# A nanobody against a PadR-family domain, mutation by mutation

A tyrosine near the start of a helix marked this site on the N-terminal domain of a PadR-family transcription regulator from Actinomycetes. Beside it lay a hydrophobic helical surface, flanked by a lysine and an arginine-rich loop and strand. The binder was a 124-residue nanobody, numbered here sequentially rather than by an antibody scheme. Every structure, and every gain, loss or tie, was a computational estimate rather than a measurement.

Target sequence: MVGDMTIPLAPPSFWILTALASHRRHGYEILQVAATASDGRVSLKVPTLYAALERLEANGSIRADGEEIVNGRARRYFVITDEGAARLSEEVDSMEQAARAARAQLTTHKSAFAFTPAALA

Starting nanobody: QVQLQESGGGLVQPGGSLRLSCAASGRTDDKVVMGWFRQAPGKGREFVASIFSPLGMIDYTDSVKGRFTISRDNAKNTMYLQMNNLKPEDTATYYCARDDEGNFKRGEEYYDHWGQGTQVTVSS

Structure prediction before any mutation:
Amino acid sequence: MVGDMTIPLAPPSFWILTALASHRRHGYEILQVAATASDGRVSLKVPTLYAALERLEANGSIRADGEEIVNGRARRYFVITDEGAARLSEEVDSMEQAARAARAQLTTHKSAFAFTPAALA
Amino acid sequence: QVQLQESGGGLVQPGGSLRLSCAASGRTDDKVVMGWFRQAPGKGREFVASIFSPLGMIDYTDSVKGRFTISRDNAKNTMYLQMNNLKPEDTATYYCARDDEGNFKRGEEYYDHWGQGTQVTVSS
Repeated sequence: MVGDMTIPLAPPSFWILTALASHRRHGYEILQVAATASDGRVSLKVPTLYAALERLEANGSIRADGEEIVNGRARRYFVITDEGAARLSEEVDSMEQAARAARAQLTTHKSAFAFTPAALA
Repeated sequence: QVQLQESGGGLVQPGGSLRLSCAASGRTDDKVVMGWFRQAPGKGREFVASIFSPLGMIDYTDSVKGRFTISRDNAKNTMYLQMNNLKPEDTATYYCARDDEGNFKRGEEYYDHWGQGTQVTVSS
């Protein structure tokens, strides 16, 4: 089980933190944002979402932020914490470094077409 | 390994109410998506409502919002559909279903286990 900040974020945790980085959201919105932000590559299953939310809450990366009554039912909301945002930022930096390393290797690949390097932030 | 059994259907006048139950037996789990579908004569099976209780996630098709309420009693492994202000167009066979993978999507293809159905007839 992951509780160590030096271990890469599992994909569900990455997309949950990404979805919560800009807004307070409930579970349904997190699923929708993850699907949109990943260009449809990520479709979180609800049990996976639930387990990842529990894990992120337990390690302080997110916190519950109230409920809203929708159709007579409580809808749980979450927010990212400063710790969660820092963790997401570290993961993004690591991903950018990995992408740069891979692209550098790809530019030495013998091919009919040159590979244009992506702009760096 | 899971068996689903609906009950509570019947004949009711427009504006009336019914409560459907879906009892689950066998291998049960409270961390699955449960749903209700319905099929009117001559039509395809259509989504009505779904629930994932641990996060309070609920979805309704537009035509039943405000009239129907889905709920689940995890201790009894039973899901309910409270149907109020019933209309003739609600006449259908109602099925409960379980989505083991937790897709939380409206297509019937996402549901792995089905009950036998219970008839609801709304007649003026």

In the starting model, the nanobody's CDR2 covered the hydrophobic surface from target Y28 to Y50, CDR1 touched its edge, and CDR3 lay along target K45 and V46. Each step was compared with the parent sequence, the best design up to that point. Mutations always refer to the nanobody.

## Step 1: M57H

The predicted grip of the M57H variant loosened sharply, and it was dropped. M57 in CDR2 had nestled among target G27, Y28, L31, V46 and L49. With histidine there, the complex could not be modelled reliably. A rigid, polar ring was probably a poor substitute for a flexible chain in this largely nonpolar pocket.

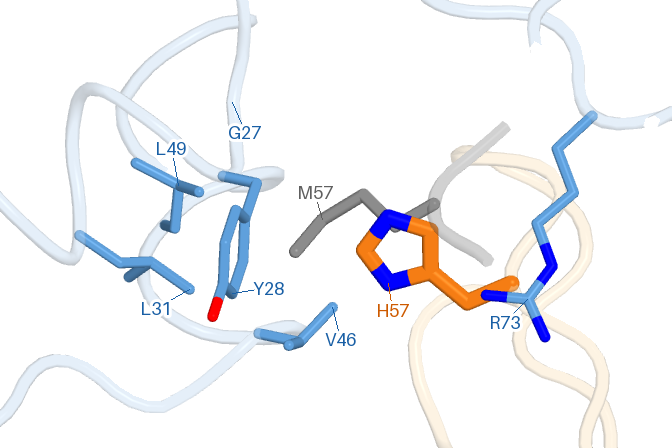
M57H beside target G27, Y28, L31, V46 and L49, with the old side chain in gray, the new one in orange and target residues in blue. The close-ups each come from a single predicted structure, whose polar contacts are dashed; only those that persist from model to model count as bonds in the text.

## Step 2: F52M/L55T

F52M/L55T in CDR2 strongly disfavored predicted binding and was discarded. F52 had rested on target V46 and Y50, and L55 on target L49, Y50 and L53. The variant found no convincing placement. Losing an aromatic face and shortening leucine to a polar threonine could each have uncovered part of this hydrophobic helix.

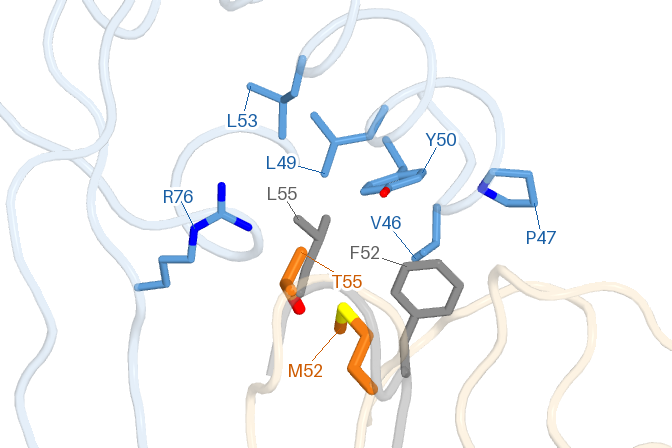
F52M and L55T near target V46, L49, Y50 and L53.

## Step 3: L55F/D59I/F104V

For L55F/D59I/F104V, the computed binding outlook was strongly negative, so the parent sequence stayed. No dependable complex emerged. Phenylalanine may have crowded the space L55 filled, while valine in CDR3 may have fallen short of target Y28 and V46, which F104 had covered. D59 in CDR2 had only grazed target Y28.

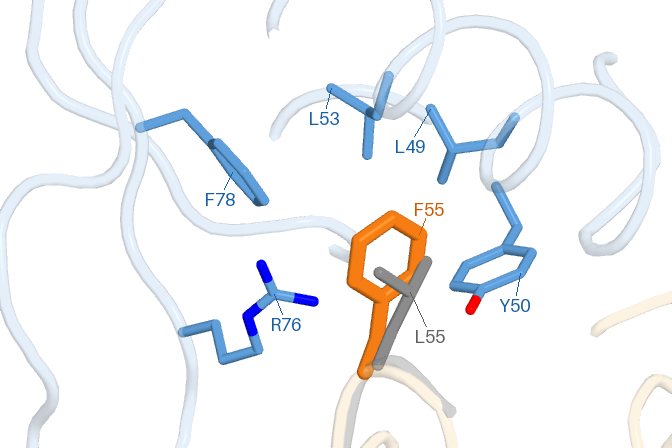
L55F, laid onto the earlier design's pose, beside target L49, Y50 and L53.

## Step 4: G56F/I58F

The G56F/I58F variant's predicted affinity rose above that of the parent sequence, and both CDR2 mutations were carried forward. G56 had scarcely reached target A74, whereas F56 lay against target R76. F58 extended the old contact with target R73 to V70 and R75. Nanobody D59 also gained a hydrogen bond to target Y28, and framework T69 met target R73. Aromatic rings can lie along arginine side chains, which may explain the gain, though the two mutations shared the credit.

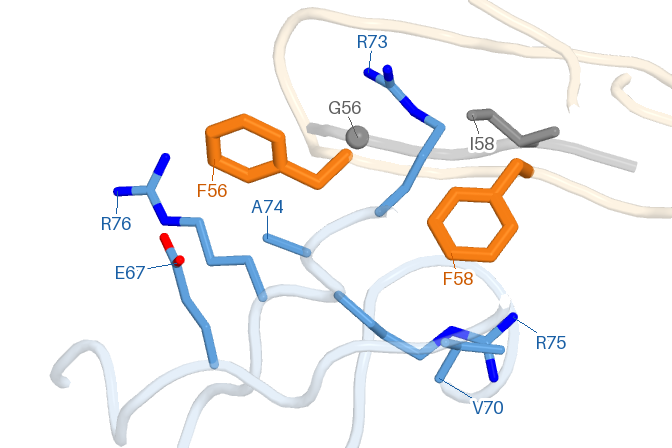
G56F and I58F among target V70, R73, A74, R75 and R76.

## Step 5: F52G/M57F/D59I

Incorporating F52G/M57F/D59I was predicted to reduce affinity greatly, and none of these mutations was kept. The variant's position on the target was uncertain. Glycine removed the ring that had covered target V46 and Y50, phenylalanine put a rigid group where M57 had fitted, and isoleucine could not make the D59 hydrogen bond to target Y28. Their separate costs were unknown.

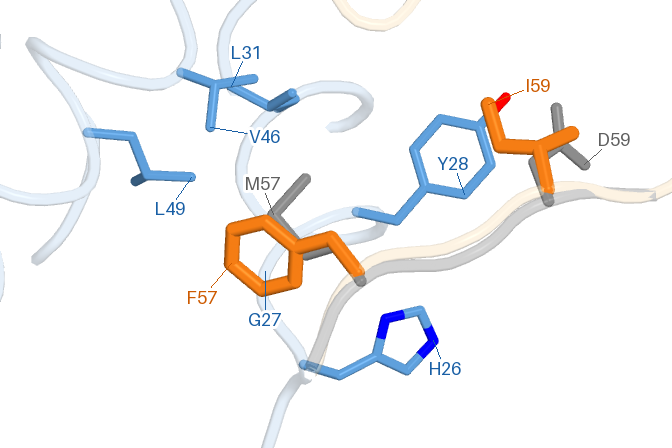
M57F and D59I, laid onto the earlier design's pose, near target G27, Y28, L31 and L49.

## Step 6: F58I/N103Y

The model suggested that F58I/N103Y left affinity lower than before, so the parent sequence stood. I58 held on to target R73 but lost V70 and R75, and the contacts of nanobody D59 and T69 disappeared too. In CDR3, Y103 leaned on target K45 without the hydrogen bond N103 had made. Reduced coverage of the arginine-rich loop was a plausible cause, but the lost bond could not be excluded.

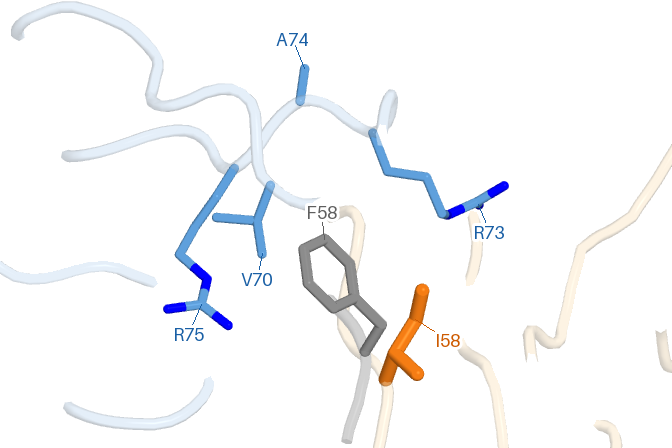
F58I beside target V70, R73 and R75.

## Step 7: F56R/N103Y/R106P

The modelled grip of the F56R/N103Y/R106P variant tightened, making it the parent sequence. R56 kept the contact with target R76, added A74 and formed a salt bridge with target E67. Nanobody P54 gained a backbone hydrogen bond to target R76, while M57 slipped off target V46. Y103 again gave up the hydrogen bond to target K45, so that bond seemed dispensable. Position 106 in CDR3 had no lasting contact before or after. The salt bridge offered the most visible explanation, without being isolated.

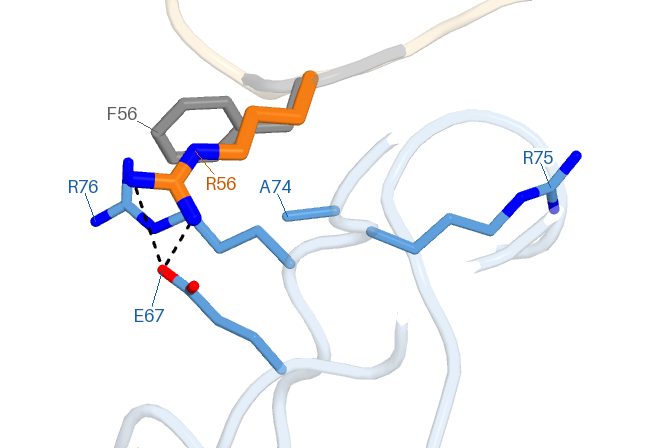
F56R near target E67, A74 and R76.

## Step 8: R56L/F58I/Y103N

Together, R56L/F58I/Y103N disfavored predicted binding and were set aside. L56 touched target E67, A74, R75 and R76 but could not form a salt bridge. I58 lost target R75, and nanobody D59 again parted from target Y28. The restored hydrogen bond from N103 to target K45 apparently did not compensate. Both returns to isoleucine at 58 had now accompanied a decline.

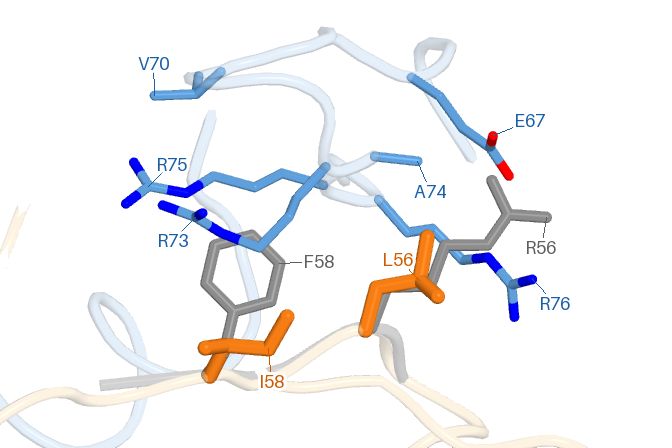
R56L and F58I among target E67, R73, A74, R75 and R76.

## Step 9: F58Y/E101G/G102S

With F58Y/E101G/G102S, the predicted outlook for binding was very poor, and the variant was rejected. Y58 hydrogen-bonded to target R73 but no longer lay against R75. In CDR3, E101G removed the salt bridge with target K45, while S102 preserved the backbone-to-backbone hydrogen bond with target V46. The missing charge pair was a likely contributor, though the other mutations may have added to the loss.

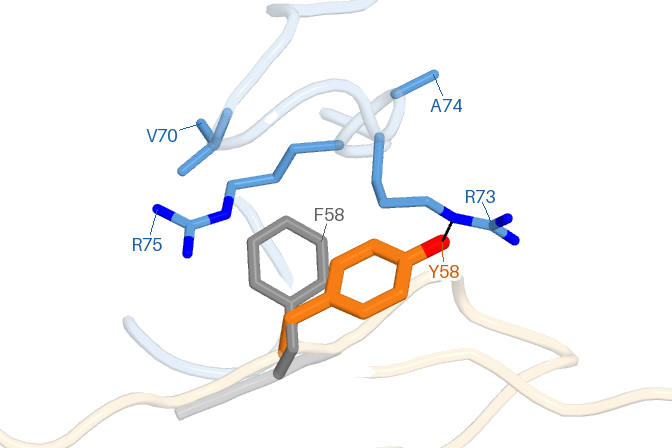
F58Y near target R73 and R75.

## Step 10: M57Y/K105S

The M57Y/K105S variant's computed affinity sank far below that of the parent sequence, which was retained. No trustworthy binding arrangement was found. K105 in CDR3 had only brushed target S43, whereas M57 had sat against target G27, Y28, L31 and L49. After histidine and phenylalanine, tyrosine was another ring at 57 to coincide with a collapse, suggesting that the pocket had little room for one.

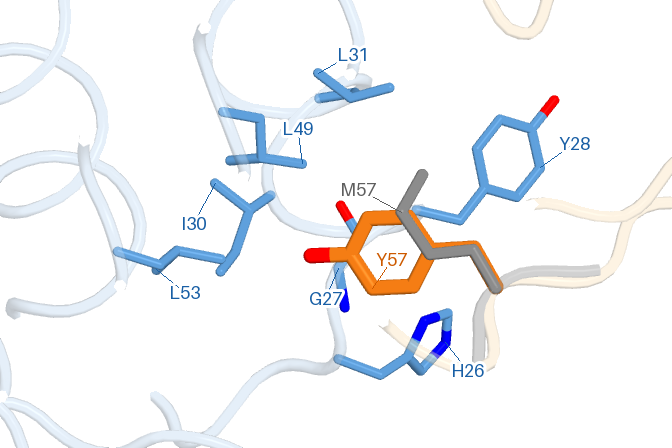
M57Y, laid onto the earlier design's pose, among target G27, Y28, L31 and L49.

## Step 11: L55I/G102M

Incorporating L55I/G102M was expected to cut affinity steeply, and the pair was dropped. The model could not settle on a complex. Isoleucine branches nearer the backbone than leucine and may have fitted target L49, Y50 and L53 less well. Methionine added bulk where the G102 backbone had bonded directly to target V46, a close approach that may leave little space.

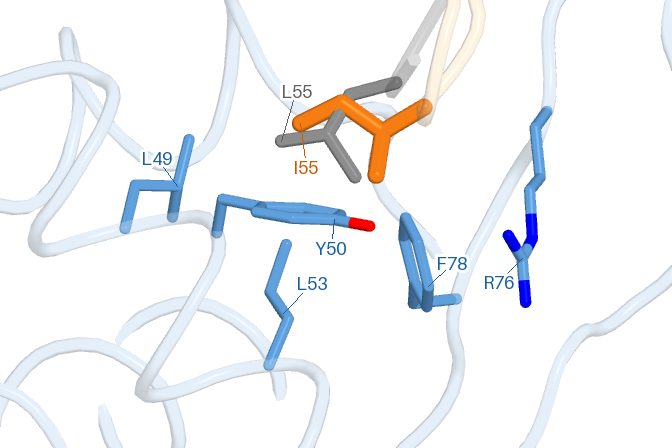
L55I beside target L49, Y50 and L53.

## Step 12: F52W/F58K

The model suggested that F52W/F58K left affinity much lower, so neither mutation was adopted. The docking was again unreliable. Tryptophan may have been too large for the space F52 occupied on target V46 and Y50. Lysine brought a positive charge to where F58 had lain against target R73 and R75, inviting repulsion.

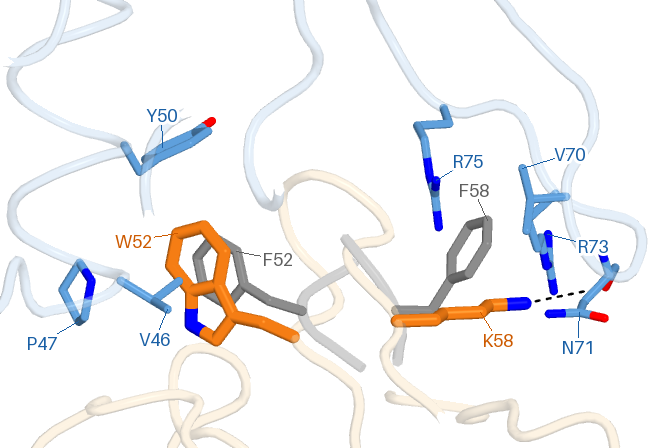
F52W and F58K near target V46, Y50, R73 and R75.

## Step 13: D59I/K105F

The predicted grip of the D59I/K105F variant neither tightened nor loosened appreciably, and the parent sequence stayed. I59 still touched target Y28 but lost the hydrogen bond, while F105 reached target Y28 and L31. Nanobody R56 came close to the like charge of target R76, and P54 lost its bond to that residue. Gains and losses may have cancelled. D59I was tolerated here, pointing toward its companions as the trouble in steps 3 and 5.

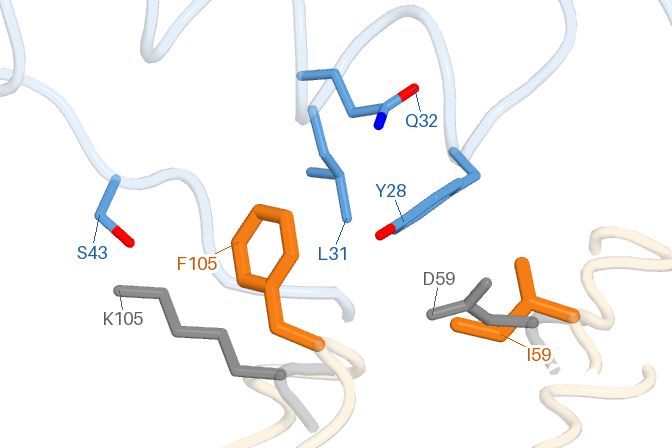
D59I and K105F near target Y28, L31 and S43.

## Step 14: P54V/G102N

P54V/G102N weighed heavily against predicted binding and was not kept. P54 had rested on target Y50 and bonded through its backbone to target R76, and G102 had paired with the backbone of target V46. The variant had no well-defined placement. Replacing proline and glycine may have reshaped both CDR2 and CDR3, since these residues strongly influence loop geometry.

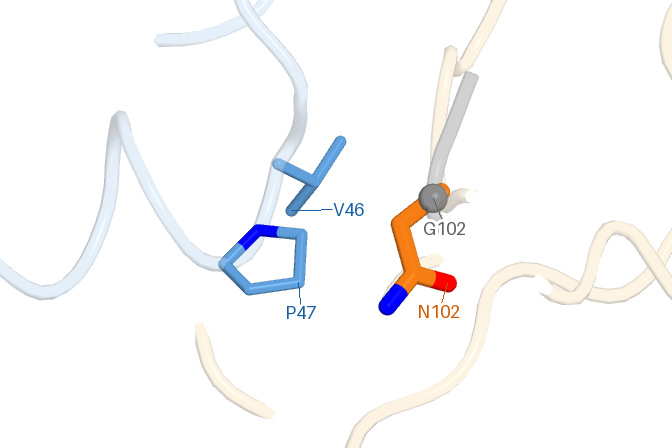
G102N beside target V46 and P47.

## Step 15: R56G/M57L

For R56G/M57L, the modelled binding outlook was negative, leaving the parent sequence in place. G56 lost the salt bridge with target E67 and the contact with target R76. L57 kept target G27 and Y28 and reached V46, but lost L31 and L49. Unlike the variants with rings at 57, this one still gave a defined complex, hinting that an aliphatic chain suited the pocket better.

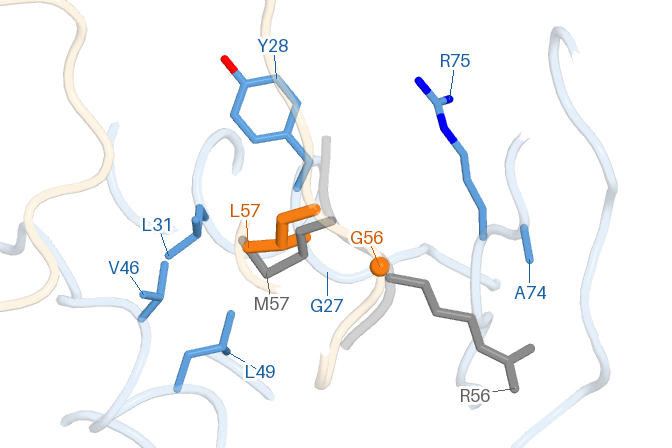
R56G and M57L near target G27, Y28, V46, L49 and A74.

## Step 16: K31L/L55V

The K31L/L55V variant's predicted affinity fell well below that of the parent sequence, and it was discarded. In CDR1, leucine touched target Y50 just as lysine had. V55 also kept target Y50 but no longer reached L49 or L53. Nanobody V33 lost target V46, and P54 its bond to target R76. The shorter side chain at 55 was the likelier cause.

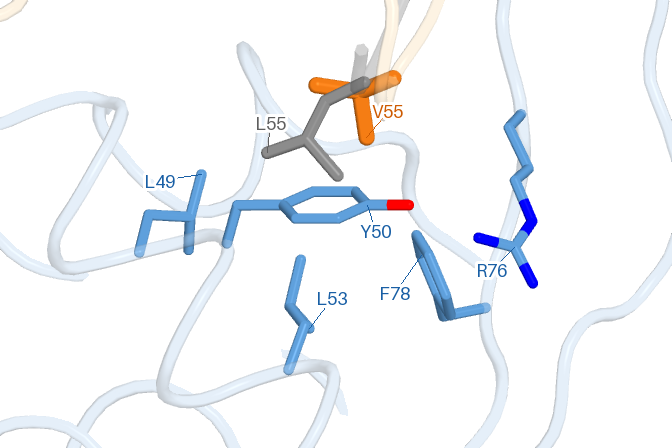
L55V beside target L49, Y50 and L53.

## Step 17: R56K

Incorporating R56K was predicted to leave affinity essentially unaltered, so arginine remained. K56 preserved the salt bridge with target E67 and the contact with target R76, although the P54 backbone bond was lost. This lone mutation suggested that either long, positive side chain could serve here.

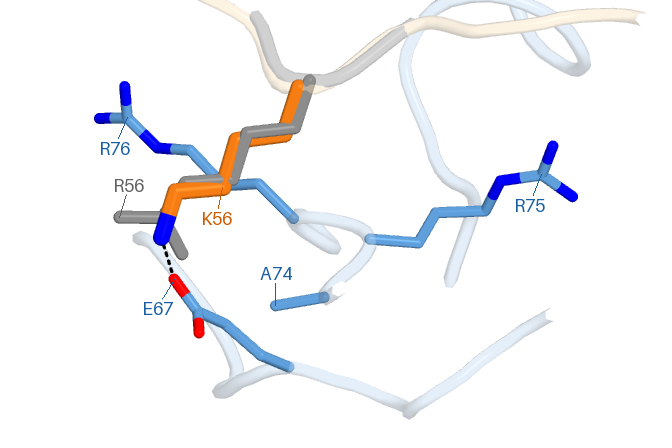
R56K near target E67 and R76.

## Step 18: D59E

The model suggested that D59E left affinity higher than before, and the variant became the parent sequence. E59 gave up the hydrogen bond to target Y28 but stayed against that residue and formed a salt bridge with target R75. Nanobody F58 also gained target A74. The extra methylene probably let the carboxylate reach the arginine, and this time the gain belonged to one mutation.

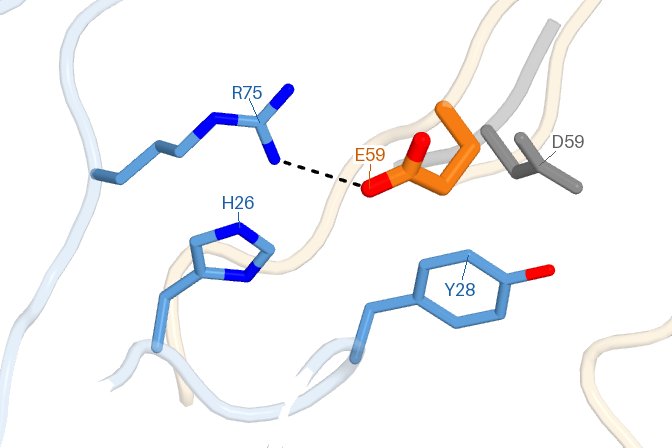
D59E near target H26, Y28 and R75.

## The resulting design

The best design came from step 18 and carried G56R/I58F/D59E/N103Y/R106P. Its predicted binding was far better than that of the starting nanobody, with moderate confidence in the interface.

Final nanobody: QVQLQESGGGLVQPGGSLRLSCAASGRTDDKVVMGWFRQAPGKGREFVASIFSPLRMFEYTDSVKGRFTISRDNAKNTMYLQMNNLKPEDTATYYCARDDEGYFKPGEEYYDHWGQGTQVTVSS

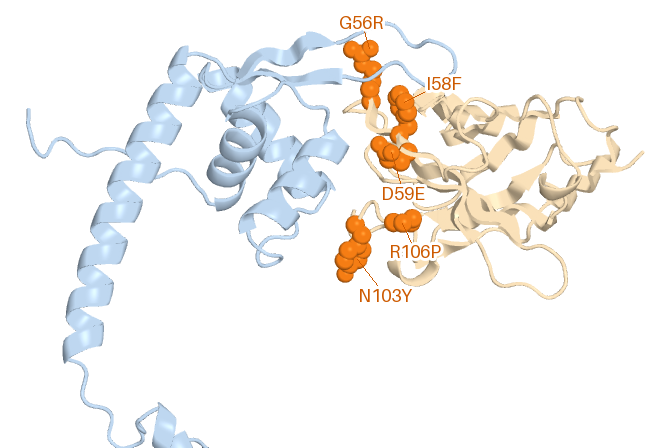
The whole final complex, with the target in pale blue, the nanobody in pale orange and side chains that differ from the start as orange spheres.

## What this target wants from a binder

On the target's hydrophobic helical surface, the predictions favored the original nanobody residues: F52 over target V46 and Y50, P54 on target Y50, L55 reaching target L49 and L53, and a flexible M57 beside target G27 and Y28. Every variant that altered one of these fared worse, although only M57H was tested alone. In CDR3, the predictions favored keeping E101 for target K45, a small residue at 102 against the backbone of target V46, and F104 over target Y28 and V46.

The predicted gains centered on the target's arginine-rich loop and strand. These favored phenylalanine at nanobody position 58, lying along target R73 and R75, and glutamate at 59, pairing with target R75. Arginine and lysine did about equally well at 56. In the final model, however, R56 lay against the like-charged target R76 without its earlier bridge to E67, so that bridge was uncertain. Y103 and P106 were never shown to help by themselves.

The predictions argued against rings at 57, shorter, β-branched or bulkier replacements for L55, resizing F52, larger side chains at 102, a positive charge at 58 and removing the acid at 101, with the caveat that most of these came in combination.